Designing an antibody Fv against HipA

The target is serine/threonine-protein kinase HipA from Chitinophaga, possibly a single domain of it: MYTSGNVYYNRQLAGVIAATTNGYTFTYDAAYLRHPQALPVSLTLPLTEGAYFSQQLFPFFDGLIPEGWLLDIAAKRWGLKTYDRFALLLHTCQDAIGAVSIIPHSSMS

The starting Fv, numbered sequentially along its heavy (H:) and light (L:) chains: VH: QVQLQESGAEVMKPGASVKISCKATGYVFELNPIEWVKQRPGHGLEWIGEIQPEDGETYYNEKFKGKATFTADTSSNTAYMQLSSLTSEDSAVYYCARVSFNASYWGQGTTLTVSS VL: DIELTQSPATLSVTPGDSVSLSCRASQSVKSLLHWYQQKSHESPRLLIKYATKLMSGIPSRFSGSGSGTDFTLSINSVETEDFGMYFCQQESEEESTFGGGTKLEIK

Backbone model:
Amino acid sequence: MYTSGNVYYNRQLAGVIAATTNGYTFTYDAAYLRHPQALPVSLTLPLTEGAYFSQQLFPFFDGLIPEGWLLDIAAKRWGLKTYDRFALLLHTCQDAIGAVSIIPHSSMS
Amino acid sequence: QVQLQESGAEVMKPGASVKISCKATGYVFELNPIEWVKQRPGHGLEWIGEIQPEDGETYYNEKFKGKATFTADTSSNTAYMQLSSLTSEDSAVYYCARVSFNASYWGQGTTLTVSS
Amino acid sequence: DIELTQSPATLSVTPGDSVSLSCRASQSVKSLLHWYQQKSHESPRLLIKYATKLMSGIPSRFSGSGSGTDFTLSINSVETEDFGMYFCQQESEEESTFGGGTKLEIK
Repeated sequence: MYTSGNVYYNRQLAGVIAATTNGYTFTYDAAYLRHPQALPVSLTLPLTEGAYFSQQLFPFFDGLIPEGWLLDIAAKRWGLKTYDRFALLLHTCQDAIGAVSIIPHSSMS
Repeated sequence: QVQLQESGAEVMKPGASVKISCKATGYVFELNPIEWVKQRPGHGLEWIGEIQPEDGETYYNEKFKGKATFTADTSSNTAYMQLSSLTSEDSAVYYCARVSFNASYWGQGTTLTVSS
Repeated sequence: DIELTQSPATLSVTPGDSVSLSCRASQSVKSLLHWYQQKSHESPRLLIKYATKLMSGIPSRFSGSGSGTDFTLSINSVETEDFGMYFCQQESEEESTFGGGTKLEIK
């Protein structure tokens, strides 16, 4: 079971999205933040040090998940509930969606 | 980079069985279905079926039930297709393909020749 | 079983022509229709997923349209590397099927 994912922007490691007991965190990679040409993964997640927190999956990441009838197809394909947004994110976004891809990270749990 | 490397060409006699392998690299193998596709010379593509490596769930084209059997080994990131009771109709190129919502990657194909 | 009928079976064109390839499903597949190119001695290459989604790395001269039962792959200004076989695939039910293919060849 995966509880985090490495977030790549234009094939560079940009940060980590993780599920926690109380919600989700997103943290930019320290090396990524030092790149002079670094771009935020979203205008809603400006470049900053430290972790973002949200009780719900961040809108940017939630928006990468297929919607409508495509959501039903994706959920059925992996035996997932349509409300399990983080599991859907990790199963559906491993290949780039525009500039972004998310690679599941081995869990410590 | 995502790569699917299939086992080499096979020459088999009628009635035998063969096991074709598909080794995956460059992605999280257990989270992505593997599809198997048959192509006879001068013919189109035939979907054989798929396996989800995470739980071993399989789906077969009805035409290939009893002919093809899928397995997956998540410790070696390798999917397998066994073809049984071979006949000349089984002579074809067999592809494995990685199923993704946003991309598709194909093995190089395994040529199977069944001749007496 | 959902049958996919591709037409024409063969399409002979000169580089620079614009063409449309047809795929018709025996029943609705909604938008779960994909297009592949296969050149001689190569594995299939995904061009279009879900009727209209152009895959990364595929030239913008390729486009897909349609839903339900009628689907079209369009190539604007065919280039010499575009000659080969084109297949449609559906995945709307537990089984997937492919069309019989269209051969795009030089006139």

All structures and binding outcomes here are computational predictions, and none has been measured.

1. Q: What happens with Q to W at position H:52, in CDR-H2? A: The mutant ranks about the same as the starting design, which remains the reference. The glutamine only grazes target W78, while the tryptophan lies against both R77 and W78. Contacts lost elsewhere, including a hydrogen bond from H:E30 to target Y2, may offset that gain.

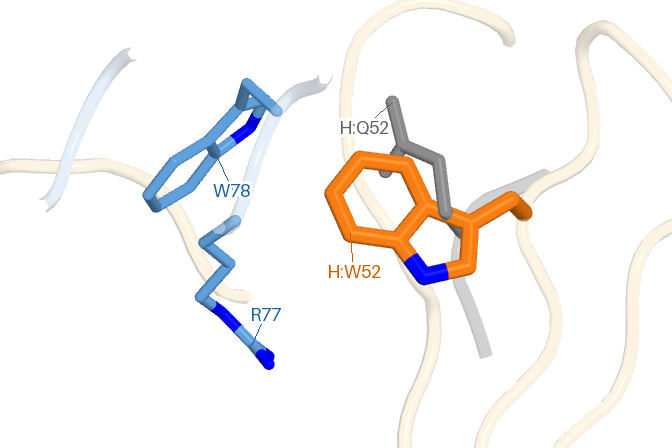
Q to W at H:52 beside target R77 and W78, with the old side chain gray, the new one orange and target residues blue. Here and below, any dashes link polar atoms that lie close in one sampled model; only those that persist from model to model count as bonds in the text.

2. Q: How does E to Y at position H:50, also in CDR-H2, fare? A: It is expected to help and becomes the reference. A salt bridge with target R77 gives way to ring contact with the same arginine, and H:F101 gains contact with target W78. A neutral residue may suit this spot better than an acid, which is costly to strip of water.

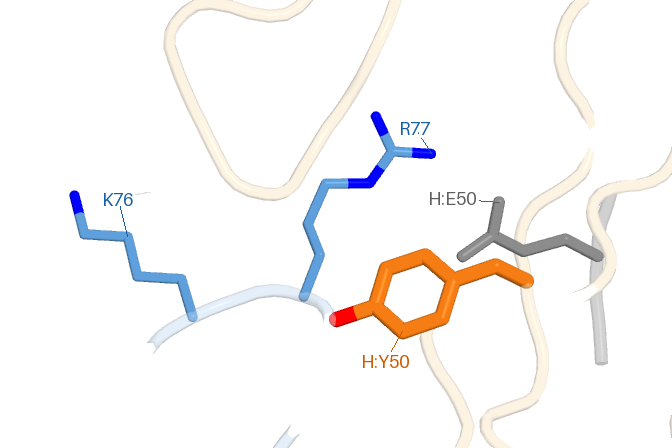
E to Y at H:50, with target K76 and R77.

3. Q: What does Y to R at position H:105, in CDR-H3, do? A: Predicted affinity hardly moves, so the reference stands. The tyrosine hydrogen-bonds to target D95, whereas the arginine finds no stable partner despite its complementary charge. The lost bond seems to contribute little.

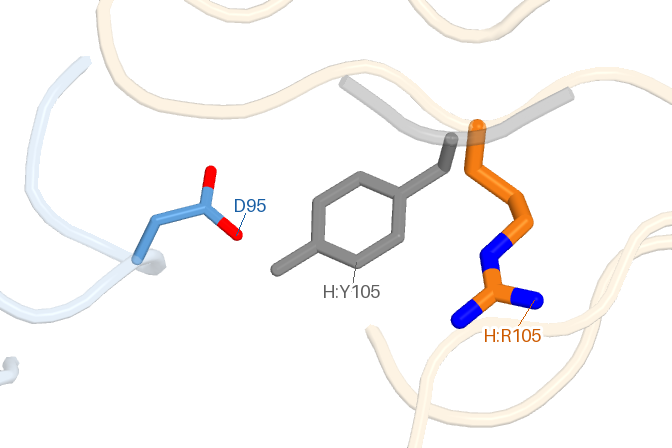
Y to R at H:105, with target D95.

4. Q: What about Q to R at position H:52? A: This mutation is expected to enhance affinity and is carried forward. The glutamine rests against target W78. The arginine touches W78 and G79 and also hydrogen-bonds to the backbone of K76 and R77. These residues lie where a target helix ends, and exposed carbonyls there plausibly suit a long, positively charged donor.

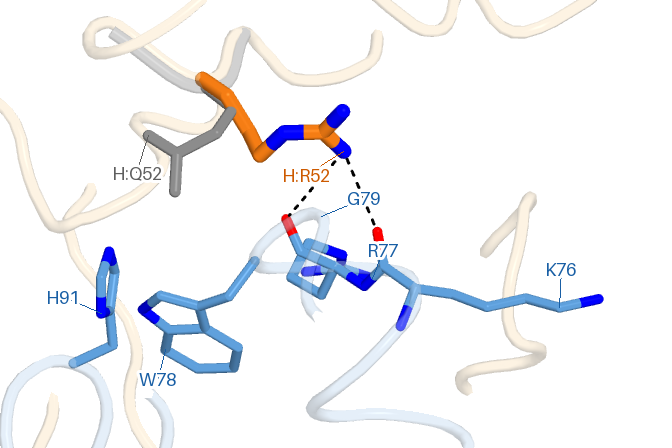
Q to R at H:52, with target K76, R77, W78, G79 and H91.

5. Q: How does Y to W at position L:50, in CDR-L2, compare? A: It ranks level with the reference and is set aside. The tyrosine touches target W69 and L70, and the tryptophan only L70. Either aromatic ring appears adequate for this hydrophobic patch.

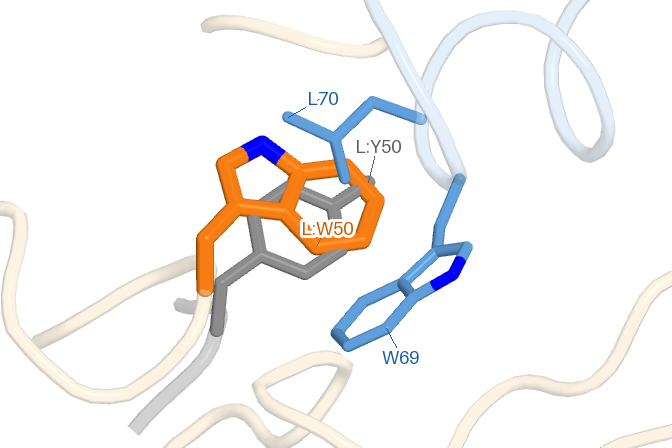
Y to W at L:50, with target W69 and L70.

6. Q: What follows from R to I at position H:52? A: The design ranks far worse, and the arginine stays. The complex cannot be modelled reliably, so there are no new contacts to inspect. Isoleucine's branched, nonpolar side chain cannot supply the hydrogen bonds to the backbone of target K76 and R77, which may be part of the reason.

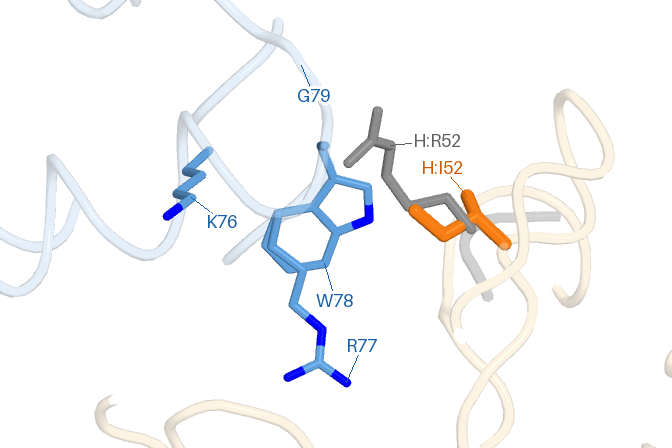
R to I at H:52, with target K76, R77, W78 and G79.

7. Q: And Y to Q at position H:50? A: No real change in affinity is expected, and the tyrosine is kept. Instead of laying a ring against target R77, the glutamine hydrogen-bonds to its side chain and backbone. This suggests that step 2 owed more to removing the acid than to adding a ring.

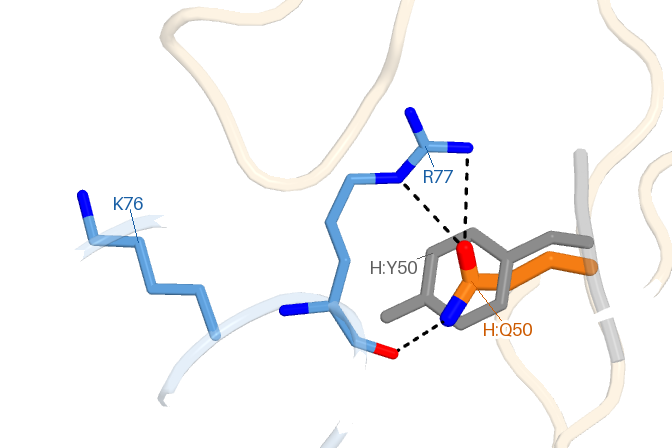
Y to Q at H:50, with target K76 and R77.

8. Q: What is the effect of L to Y at position H:31, in CDR-H1? A: The mutant ranks better and takes over as the reference. The tyrosine keeps the leucine's contacts with target Y2, H91 and P104, along with its main-chain hydrogen bond to W78. It also reaches L90 and hydrogen-bonds to the backbone of Y2. A larger ring with a polar tip probably fills this site more completely.

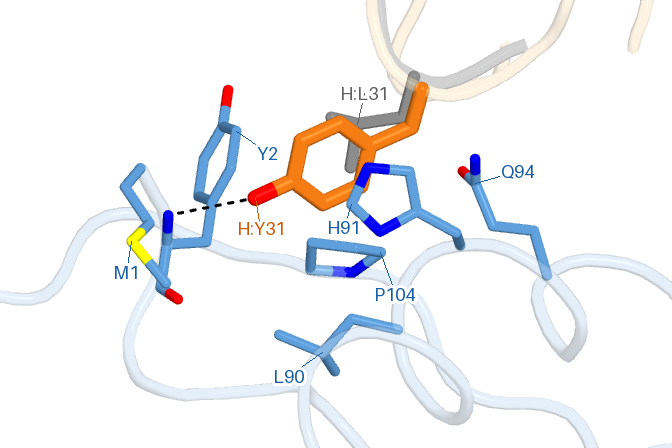
L to Y at H:31, with target M1, Y2, L90, H91, Q94 and P104.

9. Q: Where does S to T at position L:31, in CDR-L1, leave the design? A: Its rank is essentially unchanged, so the serine stays. The serine just brushes target W69, while the threonine sits against it and forms a hydrogen bond. The contacts do not explain why this closer fit brings no benefit.

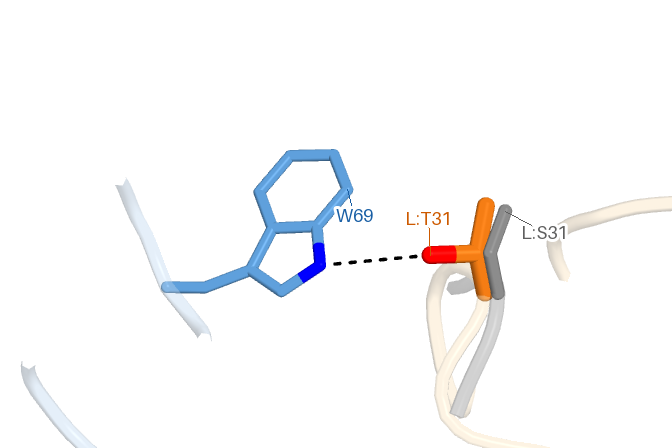
S to T at L:31, with target W69.

10. Q: What comes of Y to E at position H:105? A: It is expected neither to help nor to hurt, and it is not adopted. The tyrosine has only marginal contact with target D95 in this reference. The glutamate brings a like charge near D95, and H:S100 loses its hydrogen bond to that residue. Perhaps water screens the repulsion.

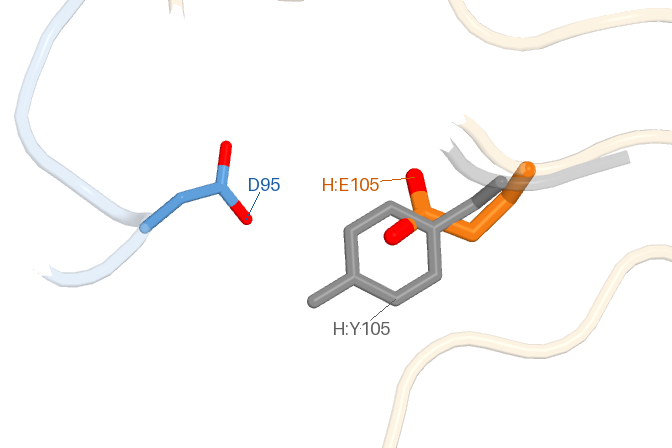
Y to E at H:105, with target D95.

11. Q: How does the design respond to R to S at position H:52? A: The mutation is expected to reduce affinity and is dropped. The arginine hydrogen-bonds to the backbone of target K76 and lies along R77, W78 and G79, while the serine scarcely reaches W78. It is probably too short, and a new salt bridge from H:E57 to target K81 does not make up the loss.

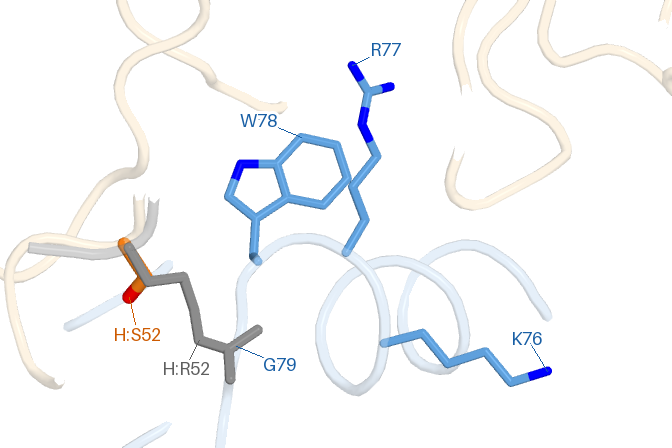
R to S at H:52, with target K76, R77, W78 and G79.

12. Q: What happens with N to S at position H:32, in CDR-H1? A: This is expected to help, and the mutant becomes the reference. The asparagine's hydrogen bond to target Q94 disappears, and the serine nestles against W78. The smaller side chain may let the loop settle more comfortably beside the tryptophan, though the contacts alone do not establish this.

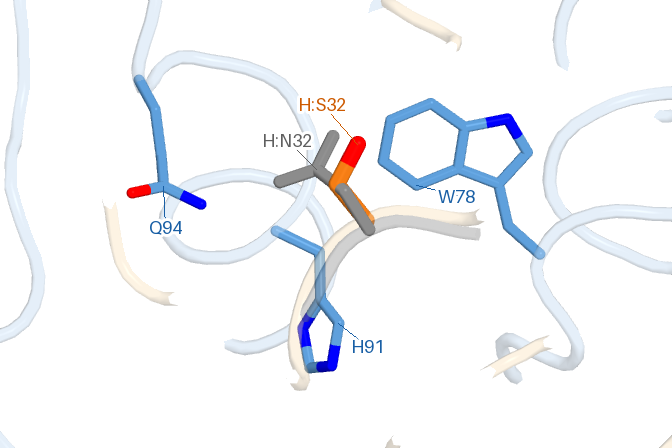
N to S at H:32, with target W78, H91 and Q94.

13. Q: What does Y to K at position L:50 do? A: It ranks worse, so the reference is unchanged. Both side chains touch target L70, but a flexible, charged lysine is probably a poorer cover for a leucine than a ring is. The salt bridge from H:E35 to target R77 is also lost.

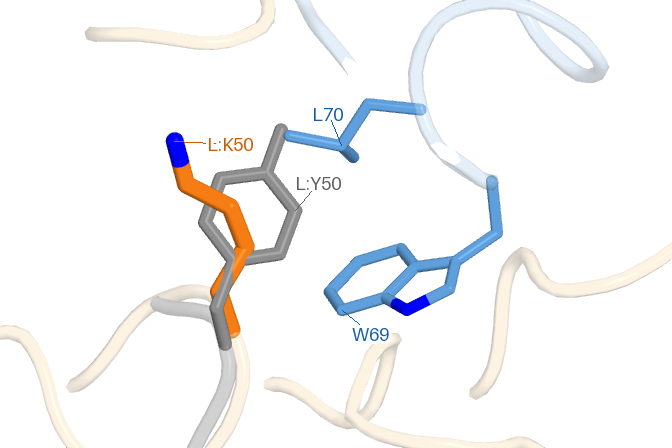
Y to K at L:50, with target W69 and L70.

14. Q: How about Y to F at position H:50? A: The two designs rank about equally, and the tyrosine remains. Phenylalanine rests against target R77 just as tyrosine does, so the hydroxyl appears dispensable. As in step 7, another uncharged residue serves.

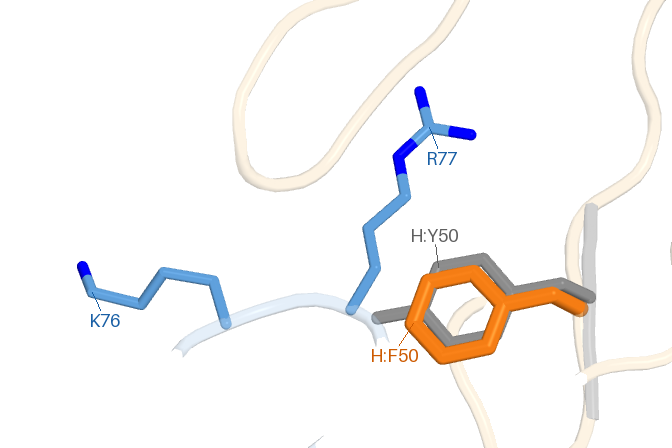
Y to F at H:50, with target K76 and R77.

15. Q: How does Y to N at position L:50 fare? A: It is expected to hurt and is discarded. The asparagine keeps little of the tyrosine's contact with target L70, and L:S31 and L:L32 lose touch with W69. Together with steps 5 and 13, this points to a preference for a large aromatic side chain.

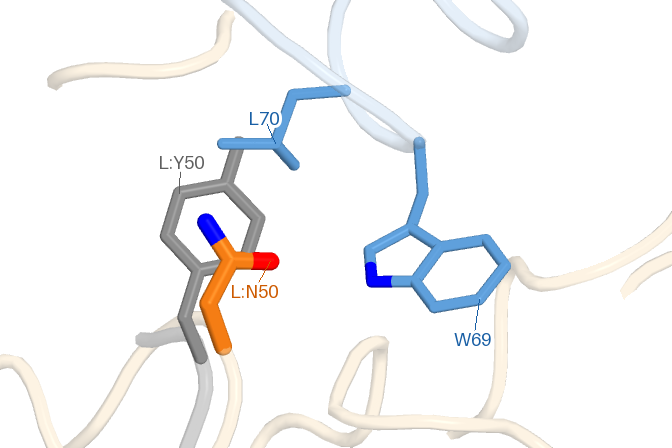
Y to N at L:50, with target W69 and L70.

16. Q: What is the result of Y to N at position H:105? A: Expected affinity stays about the same, and the reference holds. The tyrosine's hydrogen bond to target D95 goes, and the asparagine makes no lasting contact in its place. Since arginine and glutamate also make little difference, this position seems to carry little of the interface.

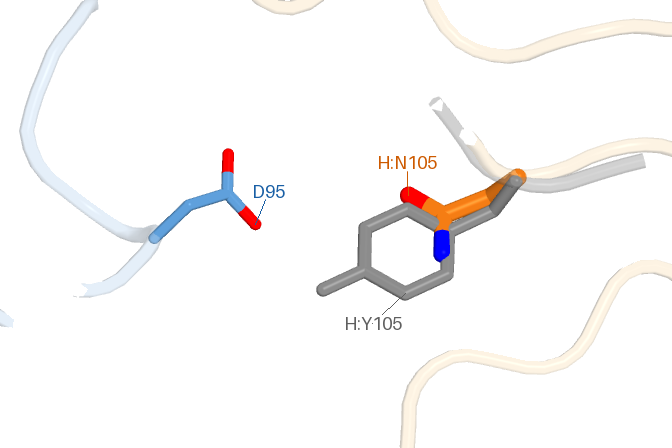
Y to N at H:105, with target D95.

17. Q: What about E to D at position L:94, in CDR-L3? A: It ranks alongside the reference, which is retained. The glutamate lies against target K76, and the shorter aspartate forms a salt bridge with it. If that pair is exposed to water, it may be worth little more than the contact it replaces.

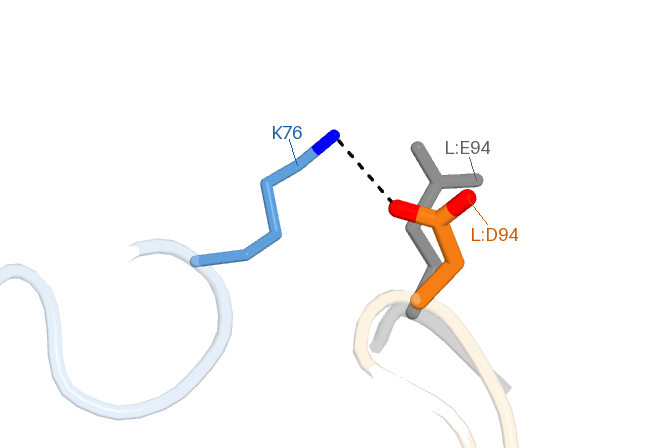
E to D at L:94, with target K76.

18. Q: What follows from R to N at position H:52? A: Affinity is expected to fall, so the arginine is kept. The asparagine hydrogen-bonds to the backbone of target W78, but gives up the bond to the K76 backbone and the close fit against W78 and G79. A short, neutral donor apparently cannot replace arginine's reach and charge.

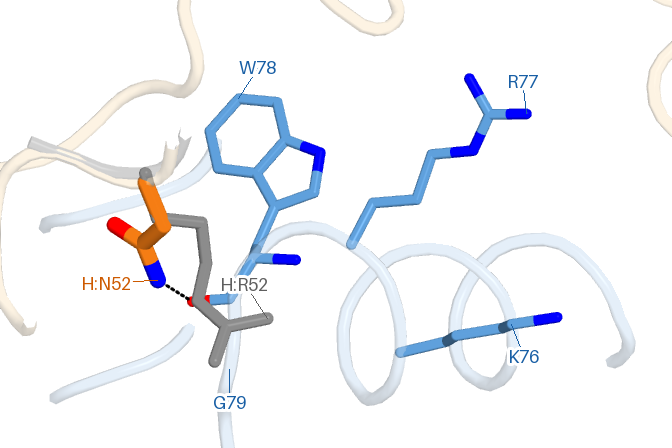
R to N at H:52, with target K76, R77, W78 and G79.

The best design overall is the reference from step 12. It carries L to Y at position H:31, N to S at position H:32, E to Y at position H:50 and Q to R at position H:52. It ranks far better than the start, and its interface is predicted with confidence.

Its sequence is: VH: QVQLQESGAEVMKPGASVKISCKATGYVFEYSPIEWVKQRPGHGLEWIGYIRPEDGETYYNEKFKGKATFTADTSSNTAYMQLSSLTSEDSAVYYCARVSFNASYWGQGTTLTVSS VL: DIELTQSPATLSVTPGDSVSLSCRASQSVKSLLHWYQQKSHESPRLLIKYATKLMSGIPSRFSGSGSGTDFTLSINSVETEDFGMYFCQQESEEESTFGGGTKLEIK

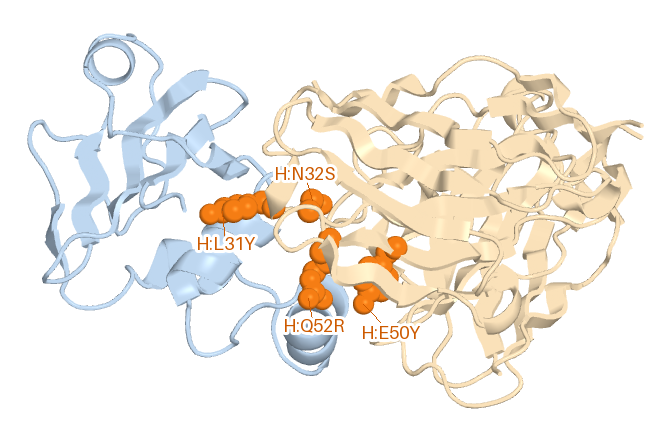
The whole final complex, with the target pale blue, the binder pale orange and the side chains that differ from the start as orange spheres.

So what does this target want from a binder? At the helix end spanning target K76 to G79, the predictions favor arginine at H:52, an uncharged residue (Y, F or Q) at H:50 against R77, and a small serine at H:32 beside W78. They also favor tyrosine at H:31, among target Y2, L90, H91 and P104, and an aromatic ring at L:50 over target L70.

Other modelled contacts go untested by mutation. H:F101 sits among target P66, L70, I73, A74, W78 and T92. H:R98 pairs with target D95, and H:E35 and L:E91 pair with target R77.

The predictions argue against I, S or N at H:52, glutamate at H:50, and K or N at L:50. The changes tried at H:105, L:31 and L:94 make little difference, so an extra hydrogen bond or salt bridge is not by itself a reason to expect tighter binding.